# Changing a minibinder against an Acidiphilium LprI-domain protein

The target is a lysozyme inhibitor LprI N-terminal domain-containing protein from Acidiphilium.

Target sequence: MLHRAVFVAGAALAAMPGLLGGTGQACHPPPMIVARPNRREIAFLKGTQPLLDLEWWAVEALRCRFRTARWQAAIEERIAHESADAAKLLWPGDGKRQEQALSIFTAAQAEARREAEFASRLQCAALLSTGKLGELDHIAKAGGW

Starting binder: MARGYDDDDFSADEIEELLRIAAEISSRLESGADVSASEVIFYLMVLFLFGGFDDDDARSIWRRWRRRRR

This is the structural model for those sequences.
Amino acid sequence: MLHRAVFVAGAALAAMPGLLGGTGQACHPPPMIVARPNRREIAFLKGTQPLLDLEWWAVEALRCRFRTARWQAAIEERIAHESADAAKLLWPGDGKRQEQALSIFTAAQAEARREAEFASRLQCAALLSTGKLGELDHIAKAGGW
Amino acid sequence: MARGYDDDDFSADEIEELLRIAAEISSRLESGADVSASEVIFYLMVLFLFGGFDDDDARSIWRRWRRRRR
Repeated sequence: MLHRAVFVAGAALAAMPGLLGGTGQACHPPPMIVARPNRREIAFLKGTQPLLDLEWWAVEALRCRFRTARWQAAIEERIAHESADAAKLLWPGDGKRQEQALSIFTAAQAEARREAEFASRLQCAALLSTGKLGELDHIAKAGGW
Repeated sequence: MARGYDDDDFSADEIEELLRIAAEISSRLESGADVSASEVIFYLMVLFLFGGFDDDDARSIWRRWRRRRR
């Protein structure tokens, strides 16, 4: 489930003990990083969710041997392009925040990839019957968006 | 309020511009006019920020858009 991958990314933000355990600090800088995700970070994760679905189905197609690793790589290149554009829209001119958001997305993408590797024969059959392969073929070709 | 660029706050002008762009994209989605993937993603982000969307709504919008690109 792609929400588990998003939850892992969110847990990584919540699992920054340095922010929670800022004990013993004698200097006076306020914490500049808030543990909770802000509205832009939440919007980024939600708006890019469809790209994680595409990653999932592309890995299933490879696992089921319906398509090749080169085809999957082409789709992943498009996913990387679109996720980078989404980050630029929310953090224009702020490469550091863009990179932070993309790191979270990339972690979620890796989790989706790892889970989709275990596609069952029923999931393979569903991939054929729902037309997902045709949709992904369109994305894999240059200029297909 | 001593909030900087990193805060969640949006100015009224920012909100108006985001909503204007989203409405234009929505009009094109409804009419079947051409909409890029980046524009759909932008539309989804604006809906989440201001429209109370959920994941099923987002997937429905994306799926409709993809089906129309044939």

Every structure and outcome here comes from computation, and nothing has been measured.

Variant 1. With G4→R + R59→K, the modelled interface improves. Binder position 4, in a loop, makes no lasting target contact as either residue. In helix 3, K59 gives up the salt bridge that R59 made with target D53. The contacts do not explain the gain, but this variant becomes the current lead.

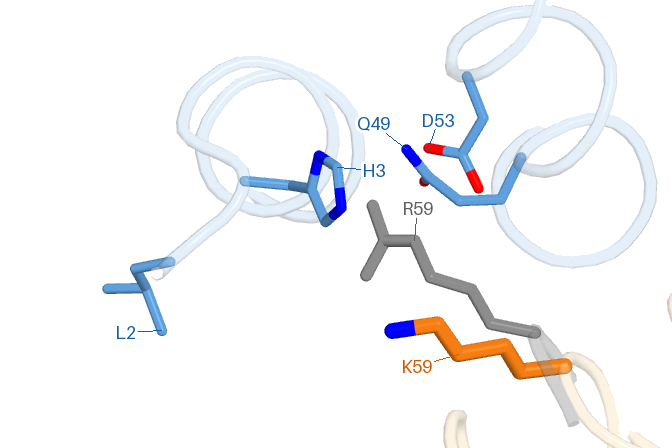
R59→K near target Q49 and D53, with the old side chain in gray, the new one in orange and target residues in blue. The close-ups each come from a single predicted structure, whose polar contacts are dashed; the discussion ignores those that don't recur across predictions.

Variant 2. S38→Y is predicted to impair binding severely. In helix 2, S38 lies against target D85 and forms a backbone hydrogen bond with target E82. No reliable pose emerges with tyrosine, suggesting that this close approach suits serine better than a bulky ring.

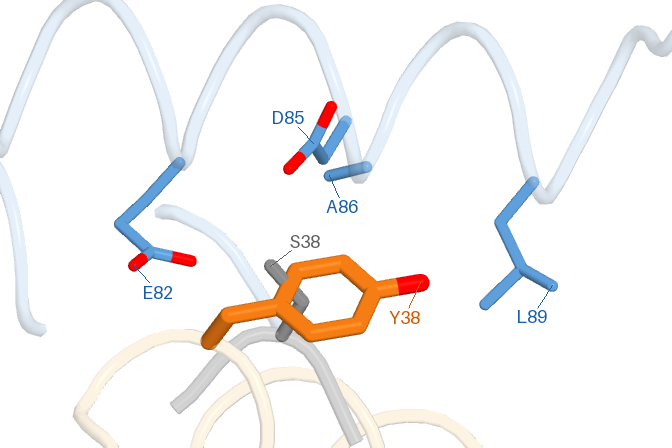
S38→Y with target E82, D85, A86 and L89.

Variant 3. D8→W + E14→Y underperforms in silico. In the current lead, loop residue D8 rests against target R39, and E14 in helix 1 forms a salt bridge with target R40. The variant's placement is uncertain. Removing acids beside these arginines is a plausible cost, though the changes are not separated.

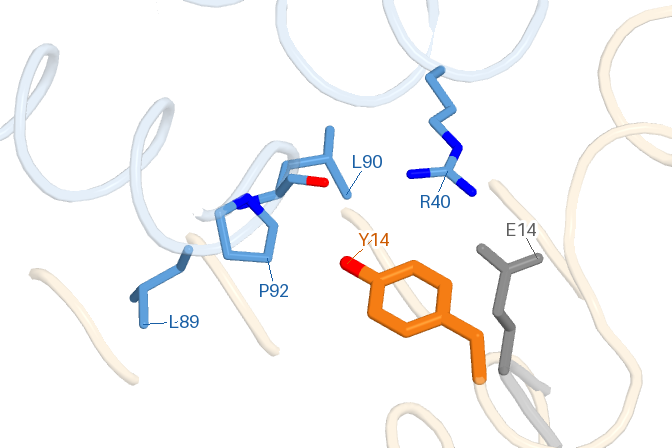
E14→Y near target R40, L89 and L90, overlaid on the earlier design's pose.

Variant 4. Under M45→L + R66→F, the modelled interaction gets much weaker, with no dependable pose. M45 in helix 2 had filled a hydrophobic patch of target A43, F44, A86 and L90, while R66 in helix 3 paired with target E135. Leucine reshapes the first contact and phenylalanine cannot make the salt bridge, so either could contribute.

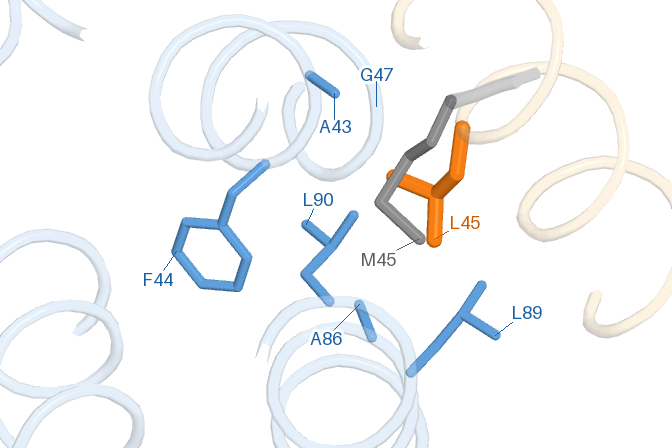
M45→L among target A43, F44, A86 and L90.

Variant 5. F10→I + R69→K is predicted to diminish binding sharply. Loop residue F10 lies against target R39 and R40, while R69 in helix 3 touches target W145 and hydrogen-bonds to its backbone. The variant cannot be placed with confidence. An aromatic ring suits arginine neighbors, so its loss may matter, but the lysine could share the blame.

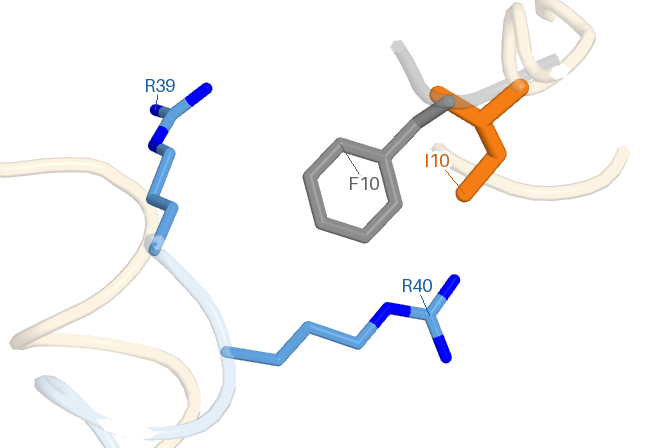
F10→I beside target R39 and R40, overlaid on the earlier design's pose.

Variant 6. The modelled interface deteriorates badly with S38→N + F48→E, and no trustworthy pose remains. Asparagine enlarges the side chain next to target E82 and D85. Glutamate puts a charge where F48, in helix 2, covered target A43 and K46. The chance to pair with that lysine apparently does not rescue the combination.

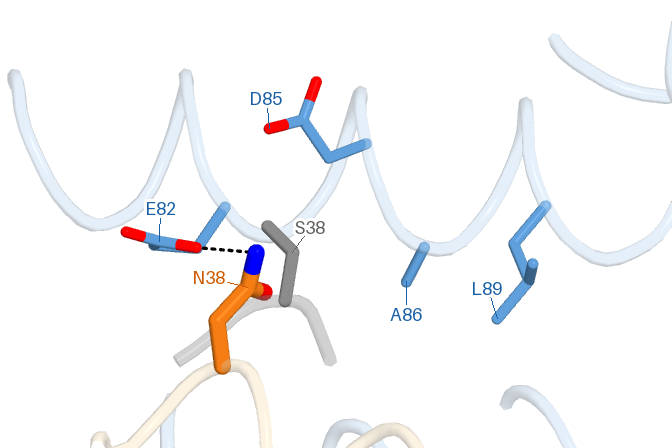
S38→N with target E82, D85, A86 and L89.

Variant 7. D8→A + D55→N leaves predicted binding about the same. A8 loses the contact with target R39, and N55 in helix 3 loses the salt bridge with target K46. Both interactions seem dispensable here, perhaps because exposed charges are well satisfied by water. The current lead stays.

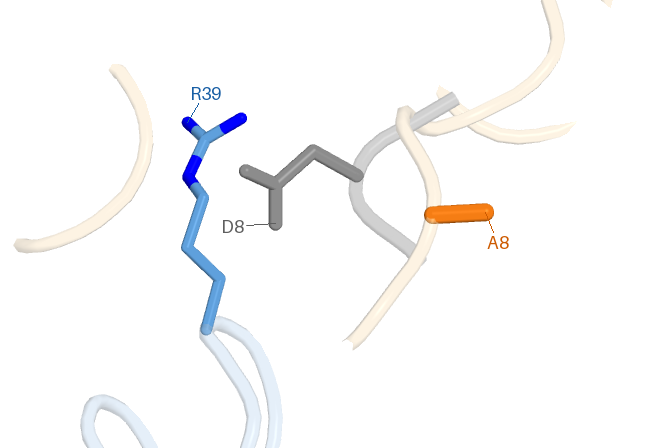
D8→A beside target R39.

Variant 8. F48→Y alone underperforms by a wide margin in silico. Only a hydroxyl is added to the ring that meets target A43 and K46, yet the pose becomes unreliable. The site seems particular about both shape and polarity, possibly offering the hydroxyl neither room nor a partner.

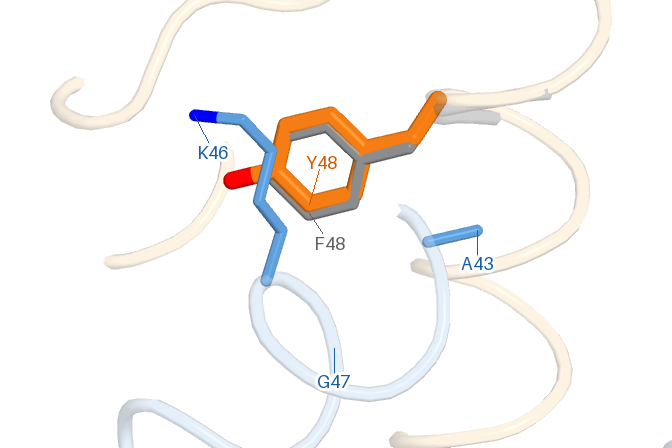
F48→Y near target A43, K46 and G47, overlaid on the earlier design's pose.

Variant 9. F48→S + W62→M is predicted to impair binding greatly. It removes the ring against target A43 and K46, along with the helix 3 indole against target P50 and W145. No credible pose results. Lost aromatic surface is a likely cause, though the share of each position is unknown.

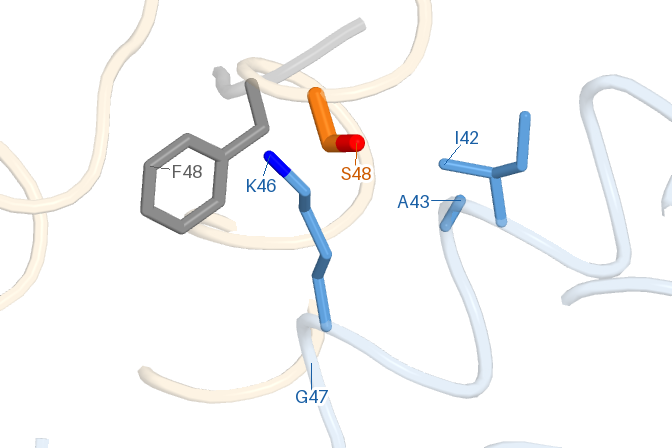
F48→S with target I42, A43, K46 and G47.

Variant 10. With S38→D + I41→M, the modelled interaction becomes far weaker and the placement doubtful. Aspartate brings a negative charge toward target E82 and D85. Methionine replaces a compact, branched helix 2 residue seated among target G47, T48, L51 and A86. Charge repulsion, poorer packing or both could be responsible.

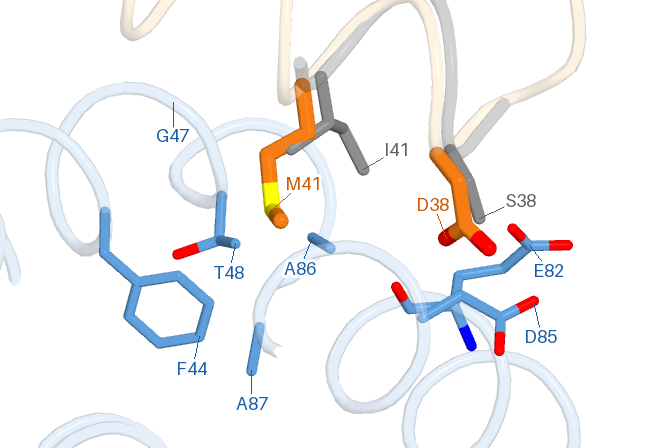
I41→M + S38→D near target G47, T48, E82, D85 and A86, overlaid on the earlier design's pose.

Variant 11. R66→F by itself is predicted to diminish binding. The ring touches target E135 and I139, but the salt bridge to E135 is gone. The binder also shifts, pulling F10 off target R39 and I41 off target G47 and T48. Position 66 may need a hydrogen-bond donor. The drop is smaller than in variant 4, which suggests that M45→L added to the loss there.

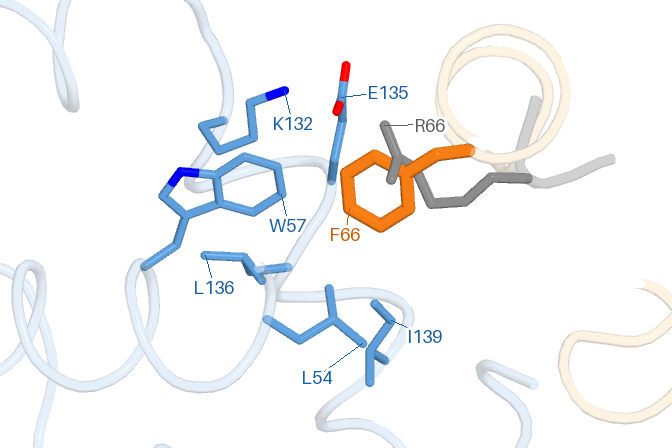
R66→F near target K132, E135, L136 and I139.

Variant 12. For F48→A + F50→M, the modelled interface deteriorates steeply, leaving no well-defined pose. Alanine strips away most of the side chain facing target A43 and K46. F50 in helix 2 only grazed target R39, so position 48 is the likelier cause, although F50 might support the binder's own fold.

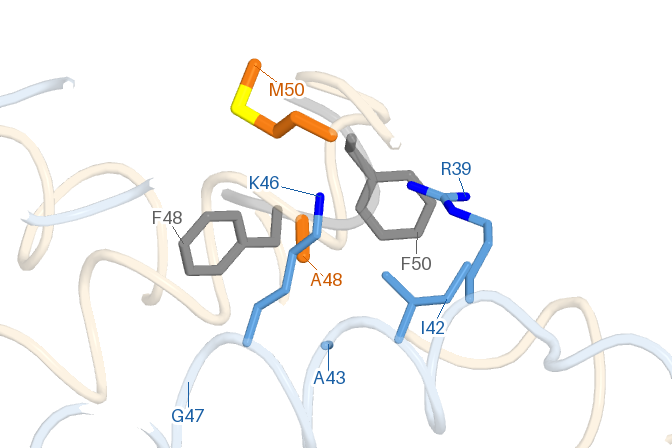
F48→A + F50→M near target R39, A43, K46 and G47.

Variant 13. L18→Y is predicted to boost binding greatly. L18 in helix 1 had no persistent target contact. Tyrosine reaches across, rests on target L90, and hydrogen-bonds to target R40 and the L90 backbone. A ring with a polar tip appears well matched to this mixed surface. Binder S38 also gains contact with target A86 and binder F42 with target L90, while F48 leaves target A43. This becomes the current lead.

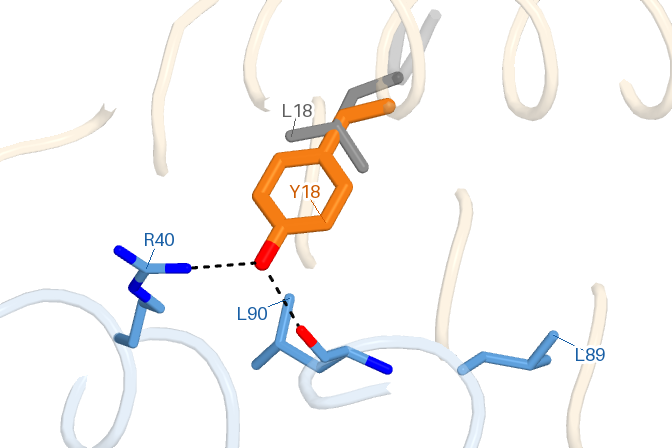
L18→Y with target R40, L89 and L90.

Variant 14. F10→Y + A37→P falls far below the current lead in silico. Y10 keeps the contact with target R40 but loses R39. P37 in helix 2 touches target E82 and W145, just as alanine did. These small differences hardly explain so large a drop, though proline may strain the helix.

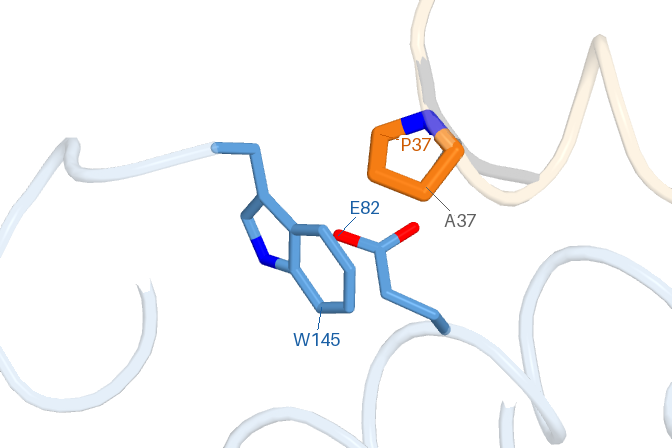
A37→P with target E82 and W145.

Variant 15. The modelled interaction gets weaker with F48→L + L49→F. L48 still meets target K46 but no longer G47. F49 in helix 2 retains contact with target R39 and A43, without the backbone hydrogen bond to R39. Binder F10, M45 and D55 lose their contacts with target R39, A86 and K46, respectively. A new backbone hydrogen bond between binder R69 and target H138 apparently cannot compensate.

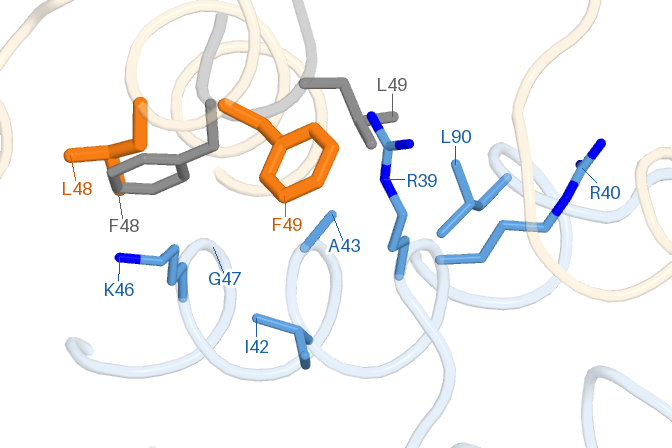
F48→L + L49→F near target R39, A43, K46 and G47.

Variant 16. D7→L + L49→F is predicted to impair binding heavily. Loop position 7, previously free of steady contacts, now just brushes target N38. F49 again lacks the backbone hydrogen bond to target R39. The pose moves, and binder D8 and F10 both let go of R39, although binder R66 gains a hydrogen bond to the target E135 backbone. Both F49 variants loosen the hold on R39, suggesting that the ring fits poorly there.

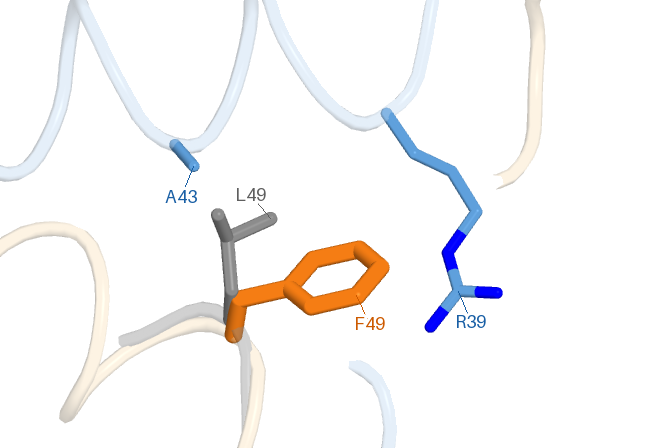
L49→F beside target R39 and A43, with the old binder overlaid on the new pose.

Variant 17. R66→Y + R70→S performs about level with the current lead in silico. Y66 keeps the contacts that R66 now makes with target I139 and W145, and also touches target E135 and hydrogen-bonds to its backbone. Terminal position 70 has no stable contact either way. Unlike phenylalanine, tyrosine can donate a hydrogen bond, which may explain why it is tolerated. Neither change is kept.

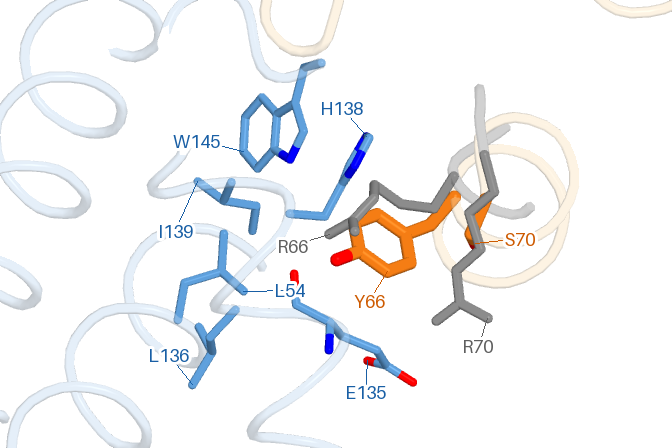
R66→Y + R70→S near target E135, H138, I139 and W145.

Variant 18. M45→I + R69→Q outperforms the current lead in silico. I45 holds on to target A43, F44 and L90 but not A86. Q69 stays against target W145 without the hydrogen bond to its backbone. Binder L49 gains contact with target R40, while I41 leaves target G47 and D55 loses its salt bridge with target K46. A stiffer side chain at 45 may help, but the contacts give no clear reason and neither change is isolated. Both are kept.

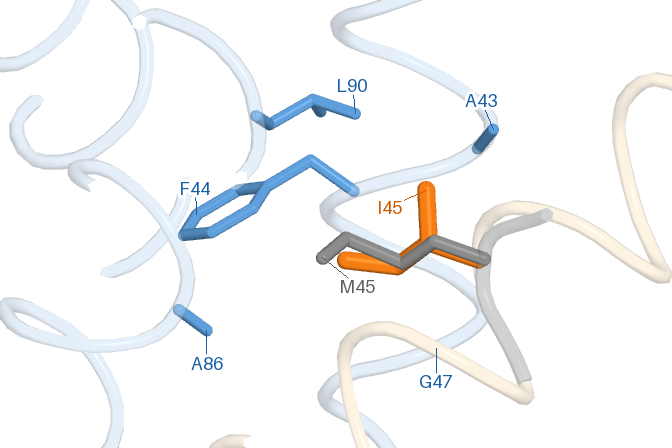
M45→I among target A43, F44, G47, A86 and L90.

The best design overall is variant 18, carrying G4→R + L18→Y + M45→I + R59→K + R69→Q. It has a confidently modelled interface and is predicted to bind far better than the starting design.

Final binder: MARRYDDDDFSADEIEEYLRIAAEISSRLESGADVSASEVIFYLIVLFLFGGFDDDDAKSIWRRWRRRQR

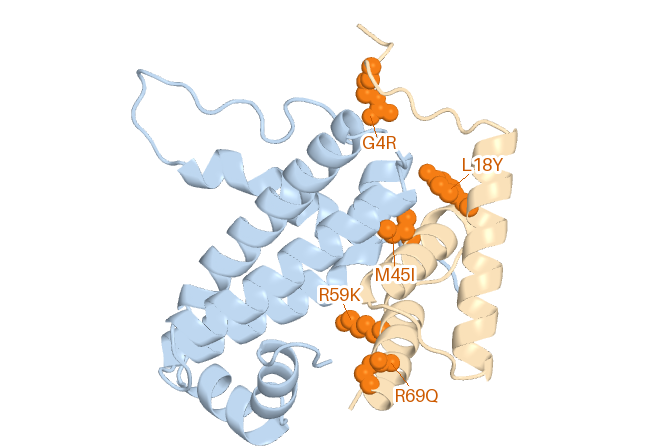
The final complex, with the target in pale blue, the binder in pale orange and side chains that differ from the start as orange spheres.

Against this target, the predictions favor a hydrophobic face on binder helix 2. I41 meets target T48, L51 and A86, F42 meets target L89 and L90, and I45 meets target A43, F44 and L90. Phenylalanine is preferred at binder position 48, over target K46 and G47, and leucine at 49, beside target R39 and A43. Small A37 and S38 suit the close approach to target E82.

Around that core, the clearest predicted gain comes from tyrosine at binder position 18, linking target R40 and L90. Binder F10 and E14 add an aromatic ring and an acid at R40. On helix 3, W62 covers target P50 and W145, and position 66 appears to want a large hydrogen-bond donor, arginine or tyrosine, near target E135 and I139. The salt bridges from binder positions 55 and 59 look expendable.

The predictions most directly disfavor tyrosine at binder positions 38 and 48 and phenylalanine at 66. On the weaker evidence of paired changes, they also argue against other replacements of S38 and F48, replacing F10, proline at 37, leucine at 45 and phenylalanine at 49.